# Design review: a minibinder against a Bacteroidota arsenate reductase

The starting design was a 93-residue minibinder that laid its first helix and the preceding loop across a largely helical patch of arsenate reductase from Bacteroidota. All structures and outcomes here were computed rather than measured.

Target sequence: MKKIYYLKSCNTCMRIIKEINPSPDFIIQNLKVEPLTVEQLDALYKFTNSYEALFNKRAKLYKEMGLGNNNLQEQDYKYYLLQHYTYLKRPVIVIDKSVFIGNSKKVVASVIAHIAQLN

Starting design: RRRRARLARVDARDIPPGASVRIQLIGLIYRFADSPDEERRAEVEAHLAVVAARGGEELRAVAPELIRRARRRLGLSPEFEEEFRRLVERHAR

The predicted pose of the binder on its target:
């Protein structure tokens, strides 16, 4: 399975997708229009073995609510990941048995190298 | 219009049973304060009912502090504080 979770309104996401130039068999999901389901989140968890690893601590609401001062457990991260698209790190790119999370240059380079090996 | 235009929602039945009462309540207070209509408020109340069913005693114990904290952080009215307190009392009997 080849899938990208992203926000169309996120310029960084759009730049990364353009740079990756995904093949037509990628399923691309705009999380603002098609929210993350429990099933999709559980599938992502199987790659990371951590909900915190998927969680965007730069989210405005996370900061406004002061959640960083509350010592969140894994089930708390899962709870918030299901509440709003802003809590998931973006983009999240799934290629078969591999997952690539976030927007760092290192992650993007890894995705490109991985795709090149599939061909 | 199609349902895909709706923003992300956690069905109250899919709430992780291991999520802490305190952390869920913080989020529910903020969602209730930010709700634009009665449908959104009803969704928050349905969610609160699940939290209360799972940990009503703890919910009652932590709610006053958390509601006061959210009121201060968001600049909410005393009327909001009383409204949300009544919701907690209704469900956490």
């Amino acid at each position: 399975m080849k899938k990208i979770y992203y926000l169309k309104s996120c310029n960084t996401c759009m730049r990364i997708i353009k740079e990756i130039n995904p093949s037509p068999d990628f399923i691309i999901q705009n999380l603002k229009v098609e929210p993350l389901t429990v099933e999709q989140l559980d599938a992502l968890y199987k790659f990371t073995n951590s909900y915190e690893a998927l969680f965007n601590k730069r989210a405005k609401l996370y900061k406004e609510m002061g959640l960083g001062n509350n010592n969140l457990q894994e089930q708390d991260y899962k709870y918030y990941l299901l509440q709003h698209y802003t809590y998931l790190k973006r983009p999240v790119i799934v290629i078969d048995k591999s997952v690539f999370i976030g927007n760092s240059k290192k992650v993007v380079a890894s995705v490109i190298a991985h795709i090149a090996q599939l061909n | 219009r199609r349902r895909r235009a709706r923003l992300a929602r956690v069905d109250a039945r899919d709430i992780p049973p291991g999520a802490s009462v305190r952390i869920q309540l913080i989020g529910l207070i903020y969602r209730f304060a930010d709700s634009p209509d009665e449908e959104r408020r009803a969704e928050v109340e349905a969610h609160l009912a699940v939290v209360a069913a799972r940990g009503g005693e703890e919910l009652r114990a932590v709610a006053p502090e958390l509601i006061r904290r959210a009121r201060r952080r968001l600049g909410l009215s005393p009327e909001f504080e009383e409204e949300f307190r009544r919701l907690v009392e209704r469900h956490a009997r």

The binder's Ile15, Pro16, Ala19, Gln24 and His47 gathered around target Tyr79. Binder Ser20 hydrogen-bonded to target Asp76, and the backbone at binder Ile23 and Gly27 bonded to target Tyr80. Along the first helix, binder Ile26 and Tyr30 rested against target Met65, while binder Arg22 and Arg31 bonded to target Asn70 and Gln83, respectively.

Each trial made one substitution in the best design so far, called the parent.

## Gln24 to Leu

Binder Gln24, in the first helix, lay against target Tyr79. With Leu there, predicted affinity was compromised. Leu still met Tyr79, but the binder adopted a different pose, which suggests that this side chain fitted the original arrangement poorly.

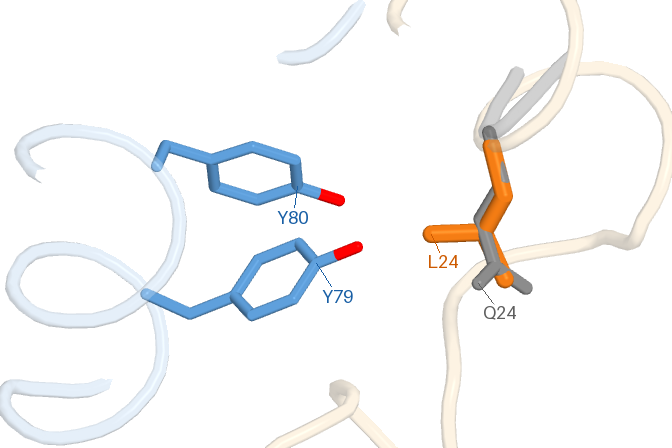
Gln24 to Leu, with the old binder laid onto the new pose, the old side chain gray, the new one orange, and target Tyr79 and Tyr80 blue. Each close-up shows one of several predicted models, with close polar atoms joined by dashes; the text goes by what most predictions agree on, which may be fewer bonds.

## His47 to Arg

Binder His47, in the second helix, both packed against target Tyr79 and hydrogen-bonded to it. The Arg variant's predicted engagement with the target faded sharply. No reliable pose emerged, perhaps because the long, charged side chain could not occupy the space of a compact ring.

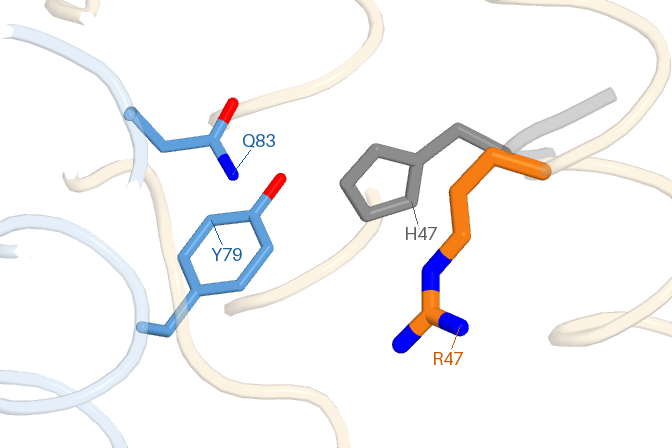
His47 to Arg, laid onto the parent's pose, with target Tyr79 and Gln83.

## Ile15 to Trp

Ile15, in the binder's loop, also touched target Tyr79. Modelled binding after the change to Trp was weaker. Trp found no consistent contact, and binder His47 lost its hydrogen bond to Tyr79. The indole was probably too bulky for this cluster.

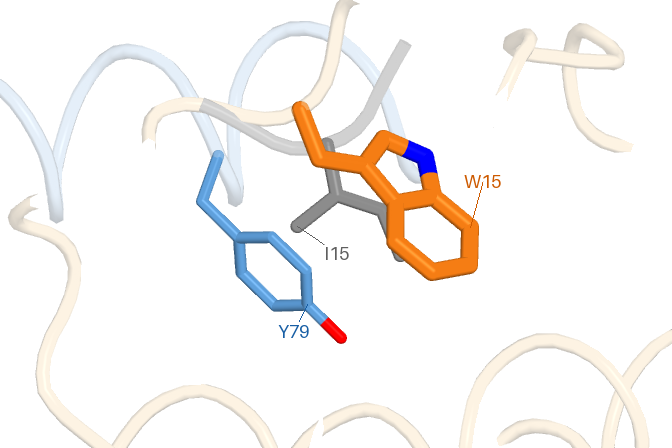
Ile15 to Trp, with target Tyr79.

## Pro16 to Leu

Binder Pro16 sat in the loop against target Lys78 and Tyr79. Introducing Leu brought a steep decline in predicted binding, and the binder could not be placed with confidence. Proline restricts the backbone, so it may have held the loop in the shape these contacts required.

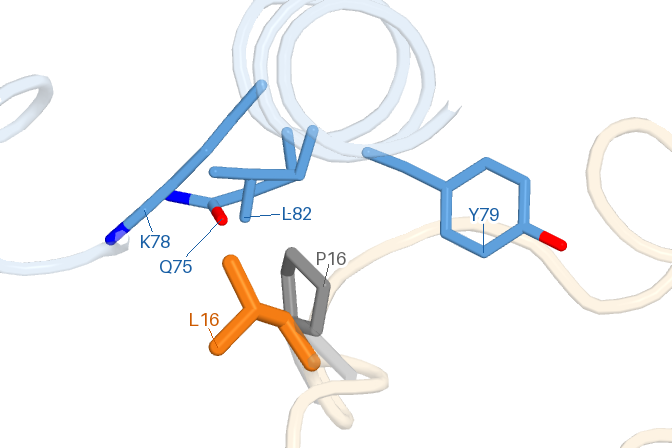
Pro16 to Leu, with target Gln75, Lys78, Tyr79 and Leu82.

## Gln24 to Val

This trial put Val in place of binder Gln24, the helix residue resting on target Tyr79. Against the parent, the variant was predicted to bind more strongly, and it became the new parent.

Val kept the Tyr79 contact, and binder Leu7 gained one with target His84. Binder Ala19 and His47 both came away from Tyr79, so the His47 hydrogen bond appeared dispensable. Since Leu had fared worse here, hydrophobicity alone does not explain the gain. Valine's shorter shape probably fitted the aromatic ring better.

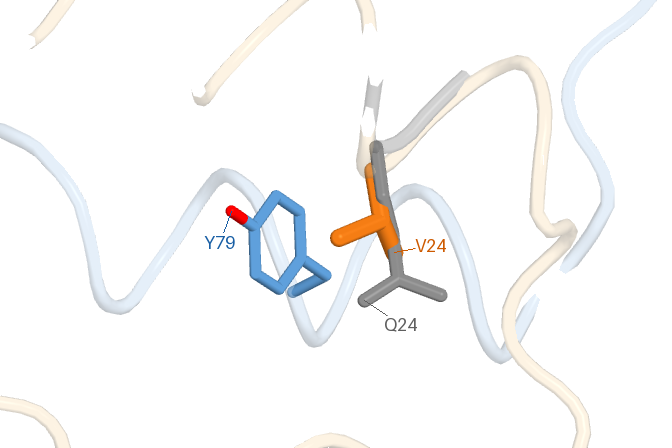
Gln24 to Val, with target Tyr79.

## Gly27 to Ile

Binder Gly27, in the first helix, hydrogen-bonded through its backbone to target Tyr80. Predicted affinity with Ile was severely compromised, and no dependable pose was found. Glycine likely let the helix approach the target closely, leaving no room for a branched side chain.

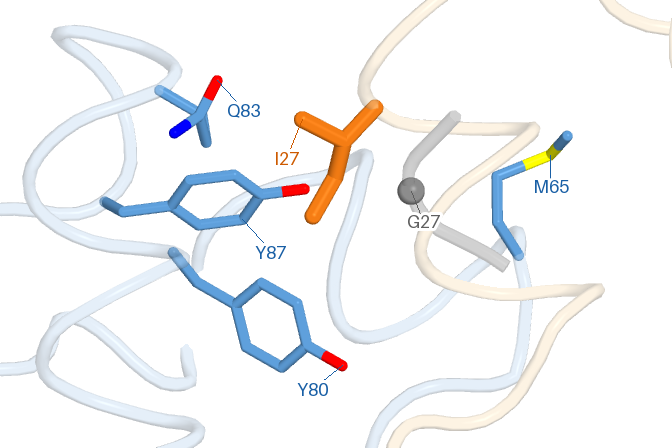
Gly27 to Ile, with target Met65, Tyr80, Gln83 and Tyr87.

## Tyr30 to Met

In the parent, binder Tyr30 leaned on target Met65. The Met variant's modelled engagement fell markedly. The pose shifted, and the new side chain met target Leu61, His84 and Tyr87. Other contacts formed too, but binder Pro16 left target Lys78, binder Ser20 lost its backbone bond to target Asp76, and binder Arg22 lost its bond to target Asn70. The rigid ring may have kept the helix aligned in a way flexible Met could not.

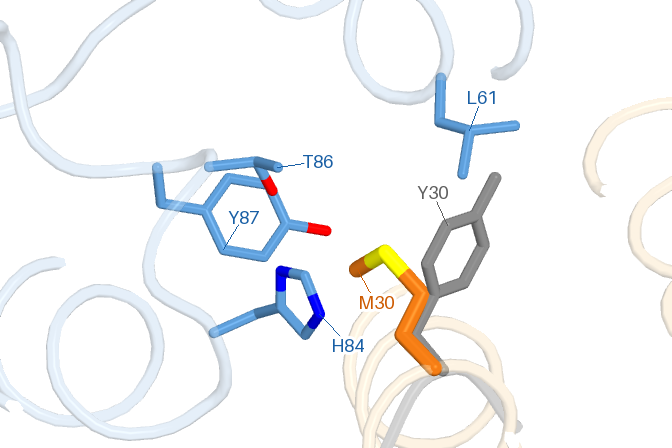
Tyr30 to Met, with the old binder laid onto the new pose, and target Leu61, His84, Thr86 and Tyr87.

## Ile26 to Ser

Binder Ile26, a helical turn before Tyr30, also packed against target Met65. Predicted binding after the change to Ser was much weaker. Ser only grazed target Met65 and Tyr80, and the bond from binder Arg22 to target Asn70 disappeared. A small polar group presumably gave the methionine too little hydrophobic cover.

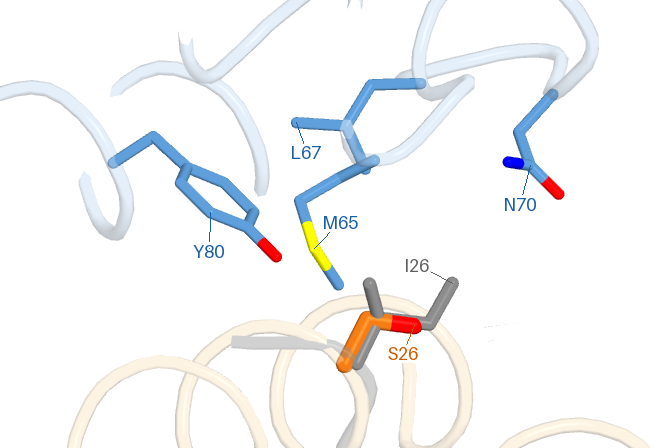
Ile26 to Ser, with target Met65, Leu67, Asn70 and Tyr80.

## Ala19 to Phe

Ala19, in the binder's loop, rested on target Gln75 in the parent. Introducing Phe gave a decline in computed binding. The ring merely brushed target Gln75 and Asp76, polar residues that apparently offered no pocket for an aromatic group.

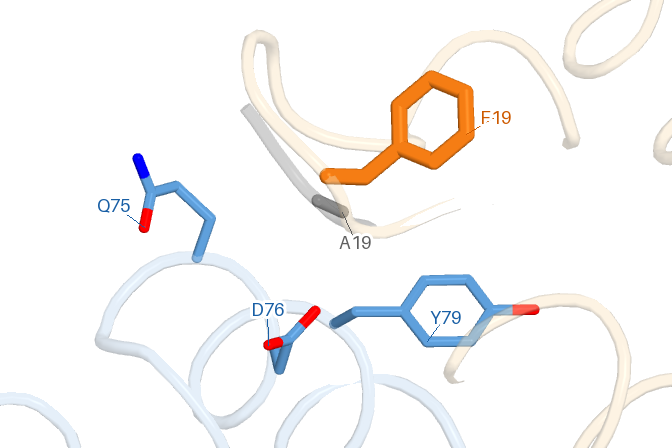
Ala19 to Phe, with target Gln75, Asp76 and Tyr79.

## Ile23 to Lys

Binder Ile23, in the first helix, nestled among target Asn70, Leu72, Asp76 and Tyr80. Compared with the parent, the Lys variant was predicted to be far weaker. Its placement was uncertain. The cost of burying a charge beside target Leu72 and Tyr80 probably outweighed any attraction to Asp76.

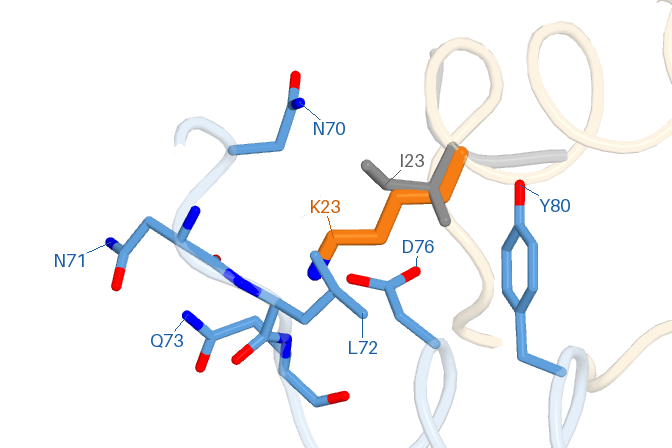
Ile23 to Lys, laid onto the parent's pose, with target residues including Asn70, Leu72, Asp76 and Tyr80.

## Tyr30 to Val

Binder Tyr30, lying against target Met65, was next replaced with Val. Expected affinity was badly compromised, and the model gave no trustworthy pose. Together with the Met result, this suggests that the position needed tyrosine's ring or hydroxyl as well as hydrophobic surface.

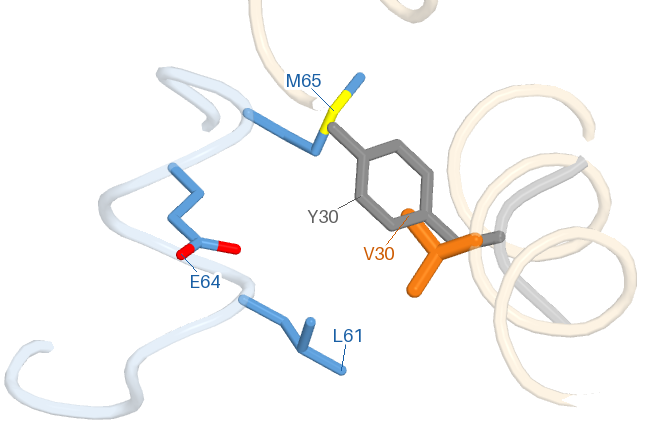
Tyr30 to Val, with target Leu61, Glu64 and Met65.

## Ala19 to Thr

Thr replaced binder Ala19, the loop's contact with target Gln75. The variant's predicted engagement faded. Yet Thr hydrogen-bonded to the Gln75 backbone and packed against target Asp76 and Tyr79, while binder Arg73 gained a bond to the backbone of target Glu64. These contacts do not explain the loss, although the Phe and Thr results both fit a preference for a small residue.

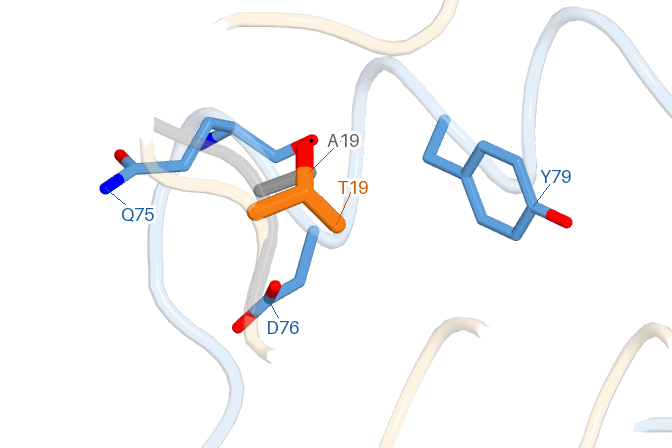
Ala19 to Thr, with target Gln75, Asp76 and Tyr79.

## Leu28 to Phe

Binder Leu28, in the first helix, made only glancing contact with target Tyr79. Computed binding after the change to Phe was weaker. Phe packed more fully against Tyr79, so the contacts leave this result unexplained.

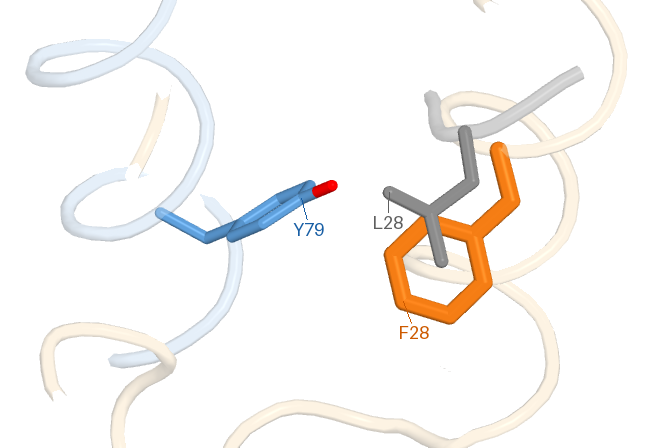
Leu28 to Phe, with target Tyr79.

## Gly18 to Pro

Gly18, in the binder's loop, scarcely reached target Gln75. Introducing Pro produced a large decline in predicted binding. Pro made equally little contact. Binder Ala19 and His47 returned to target Tyr79 and binder Leu7 left target His84, reversing the rearrangement seen with Val24. Proline may have ruled out a loop conformation that glycine allowed.

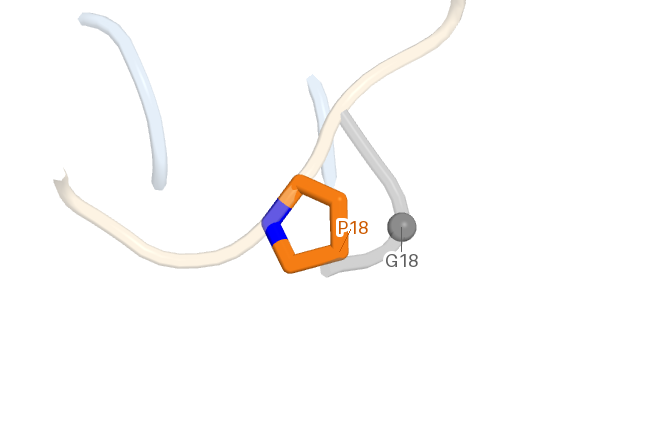
Gly18 to Pro, with the old binder laid onto the new pose and no target residue near enough to draw.

## Ile23 to Leu

Binder Ile23, seated among target Asn70, Leu72, Asp76 and Tyr80, was exchanged for its isomer Leu. Relative to the parent, modelled binding was weaker. The pose shifted, and Leu retained only the packing with Leu72 and Tyr80. Among other changes, the backbone bonds from binder positions 23 and 27 to Tyr80 were both lost. The site seemed to favor isoleucine's particular shape, though it tolerated Leu better than Lys.

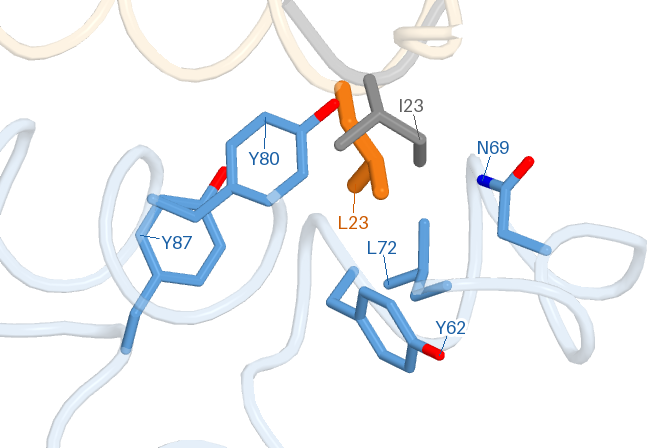
Ile23 to Leu, with the old binder laid onto the new pose, and target Tyr62, Asn69, Leu72, Tyr80 and Tyr87.

## Val10 to Ile

Val10, in the binder's loop, touched target Gln83. With Ile, computed affinity was compromised. Ile reached target Leu82 as well, but binder Ile23 lost target Leu72 and binder Arg73 lost target Met65. The added bulk may have eased the binder away from those contacts.

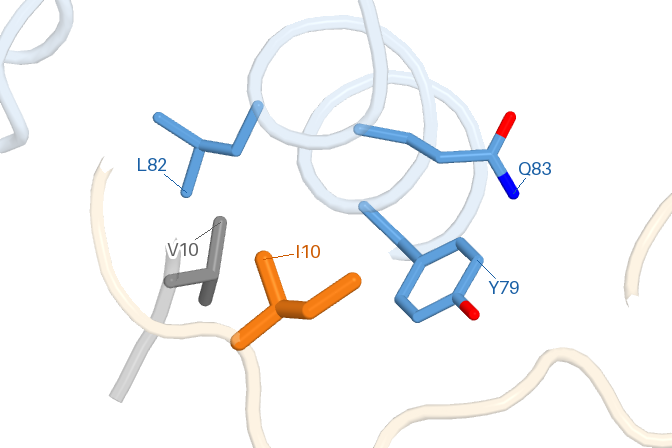
Val10 to Ile, with target Tyr79, Leu82 and Gln83.

## Arg31 to Lys

Binder Arg31, in the first helix, hydrogen-bonded to target Gln83. The Lys variant's predicted engagement intensified greatly, and the substitution was kept. Lys bonded to the same residue, so that contact alone does not explain the gain. Its smaller amine may have fitted beside Gln83 more easily than arginine's broad guanidinium group.

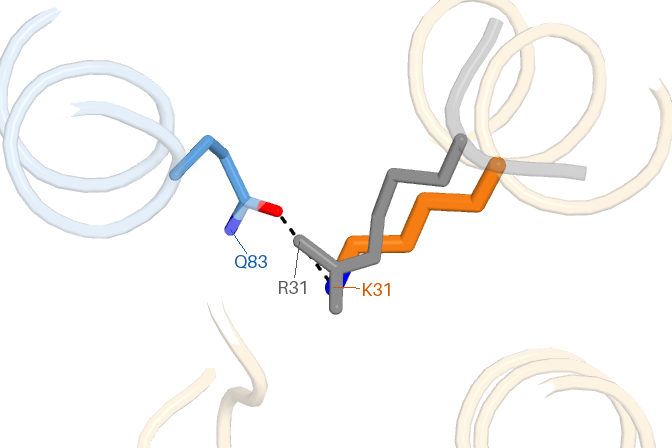
Arg31 to Lys, with target Gln83.

## Gln24 to Val with Arg31 to Lys

The best design overall carried these two substitutions. It was predicted to bind far better than the starting design, with a confidently modelled interface.

Final design: RRRRARLARVDARDIPPGASVRIVLIGLIYKFADSPDEERRAEVEAHLAVVAARGGEELRAVAPELIRRARRRLGLSPEFEEEFRRLVERHAR

Its N-terminal loop lay along the target, with binder Ala5 against target Leu61 and His84, binder Leu7 against His84, and binder Ala8 joined to target Gln83 by a hydrogen bond between backbones. Binder Tyr30 packed against target Leu61 and Met65 and bonded to target Glu64.

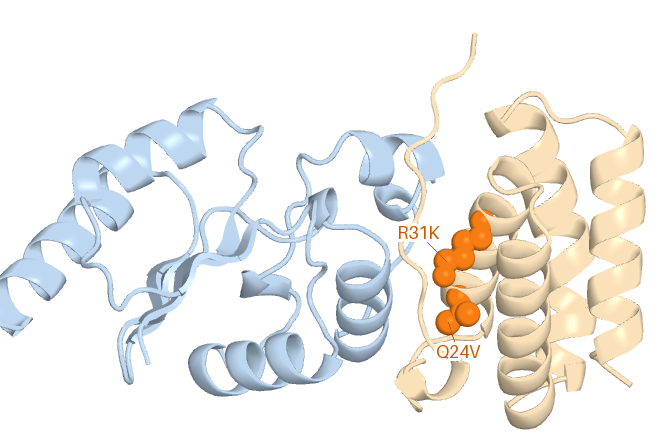
The final complex, with the target pale blue, the binder pale orange, and binder Val24 and Lys31 as orange spheres.

## What this target wants from a binder

The predictions favored a helix fitted closely against target Met65, Tyr79 and Tyr80. On the binder, that meant Ile23 beside target Leu72 and Tyr80, compact Val24 on target Tyr79, hydrophobic Ile26, no side chain at position 27, and aromatic Tyr30 over target Met65. Binder Lys31 was strongly preferred to Arg as the partner for target Gln83. The hydrogen bonds from binder Ser20 and Arg22 persisted in the best design, though neither position was varied.

In the binder's loop, the predictions favored modest aliphatic side chains at Val10 and Ile15, rigid Pro16, flexible Gly18 and small Ala19. They disfavored larger residues around target Tyr79, a positive charge at binder position 23, a small polar residue at 26, and loss of the ring at 30. Added contacts were no guarantee of better predicted binding, and both gains came from a smaller side chain that kept its existing partner.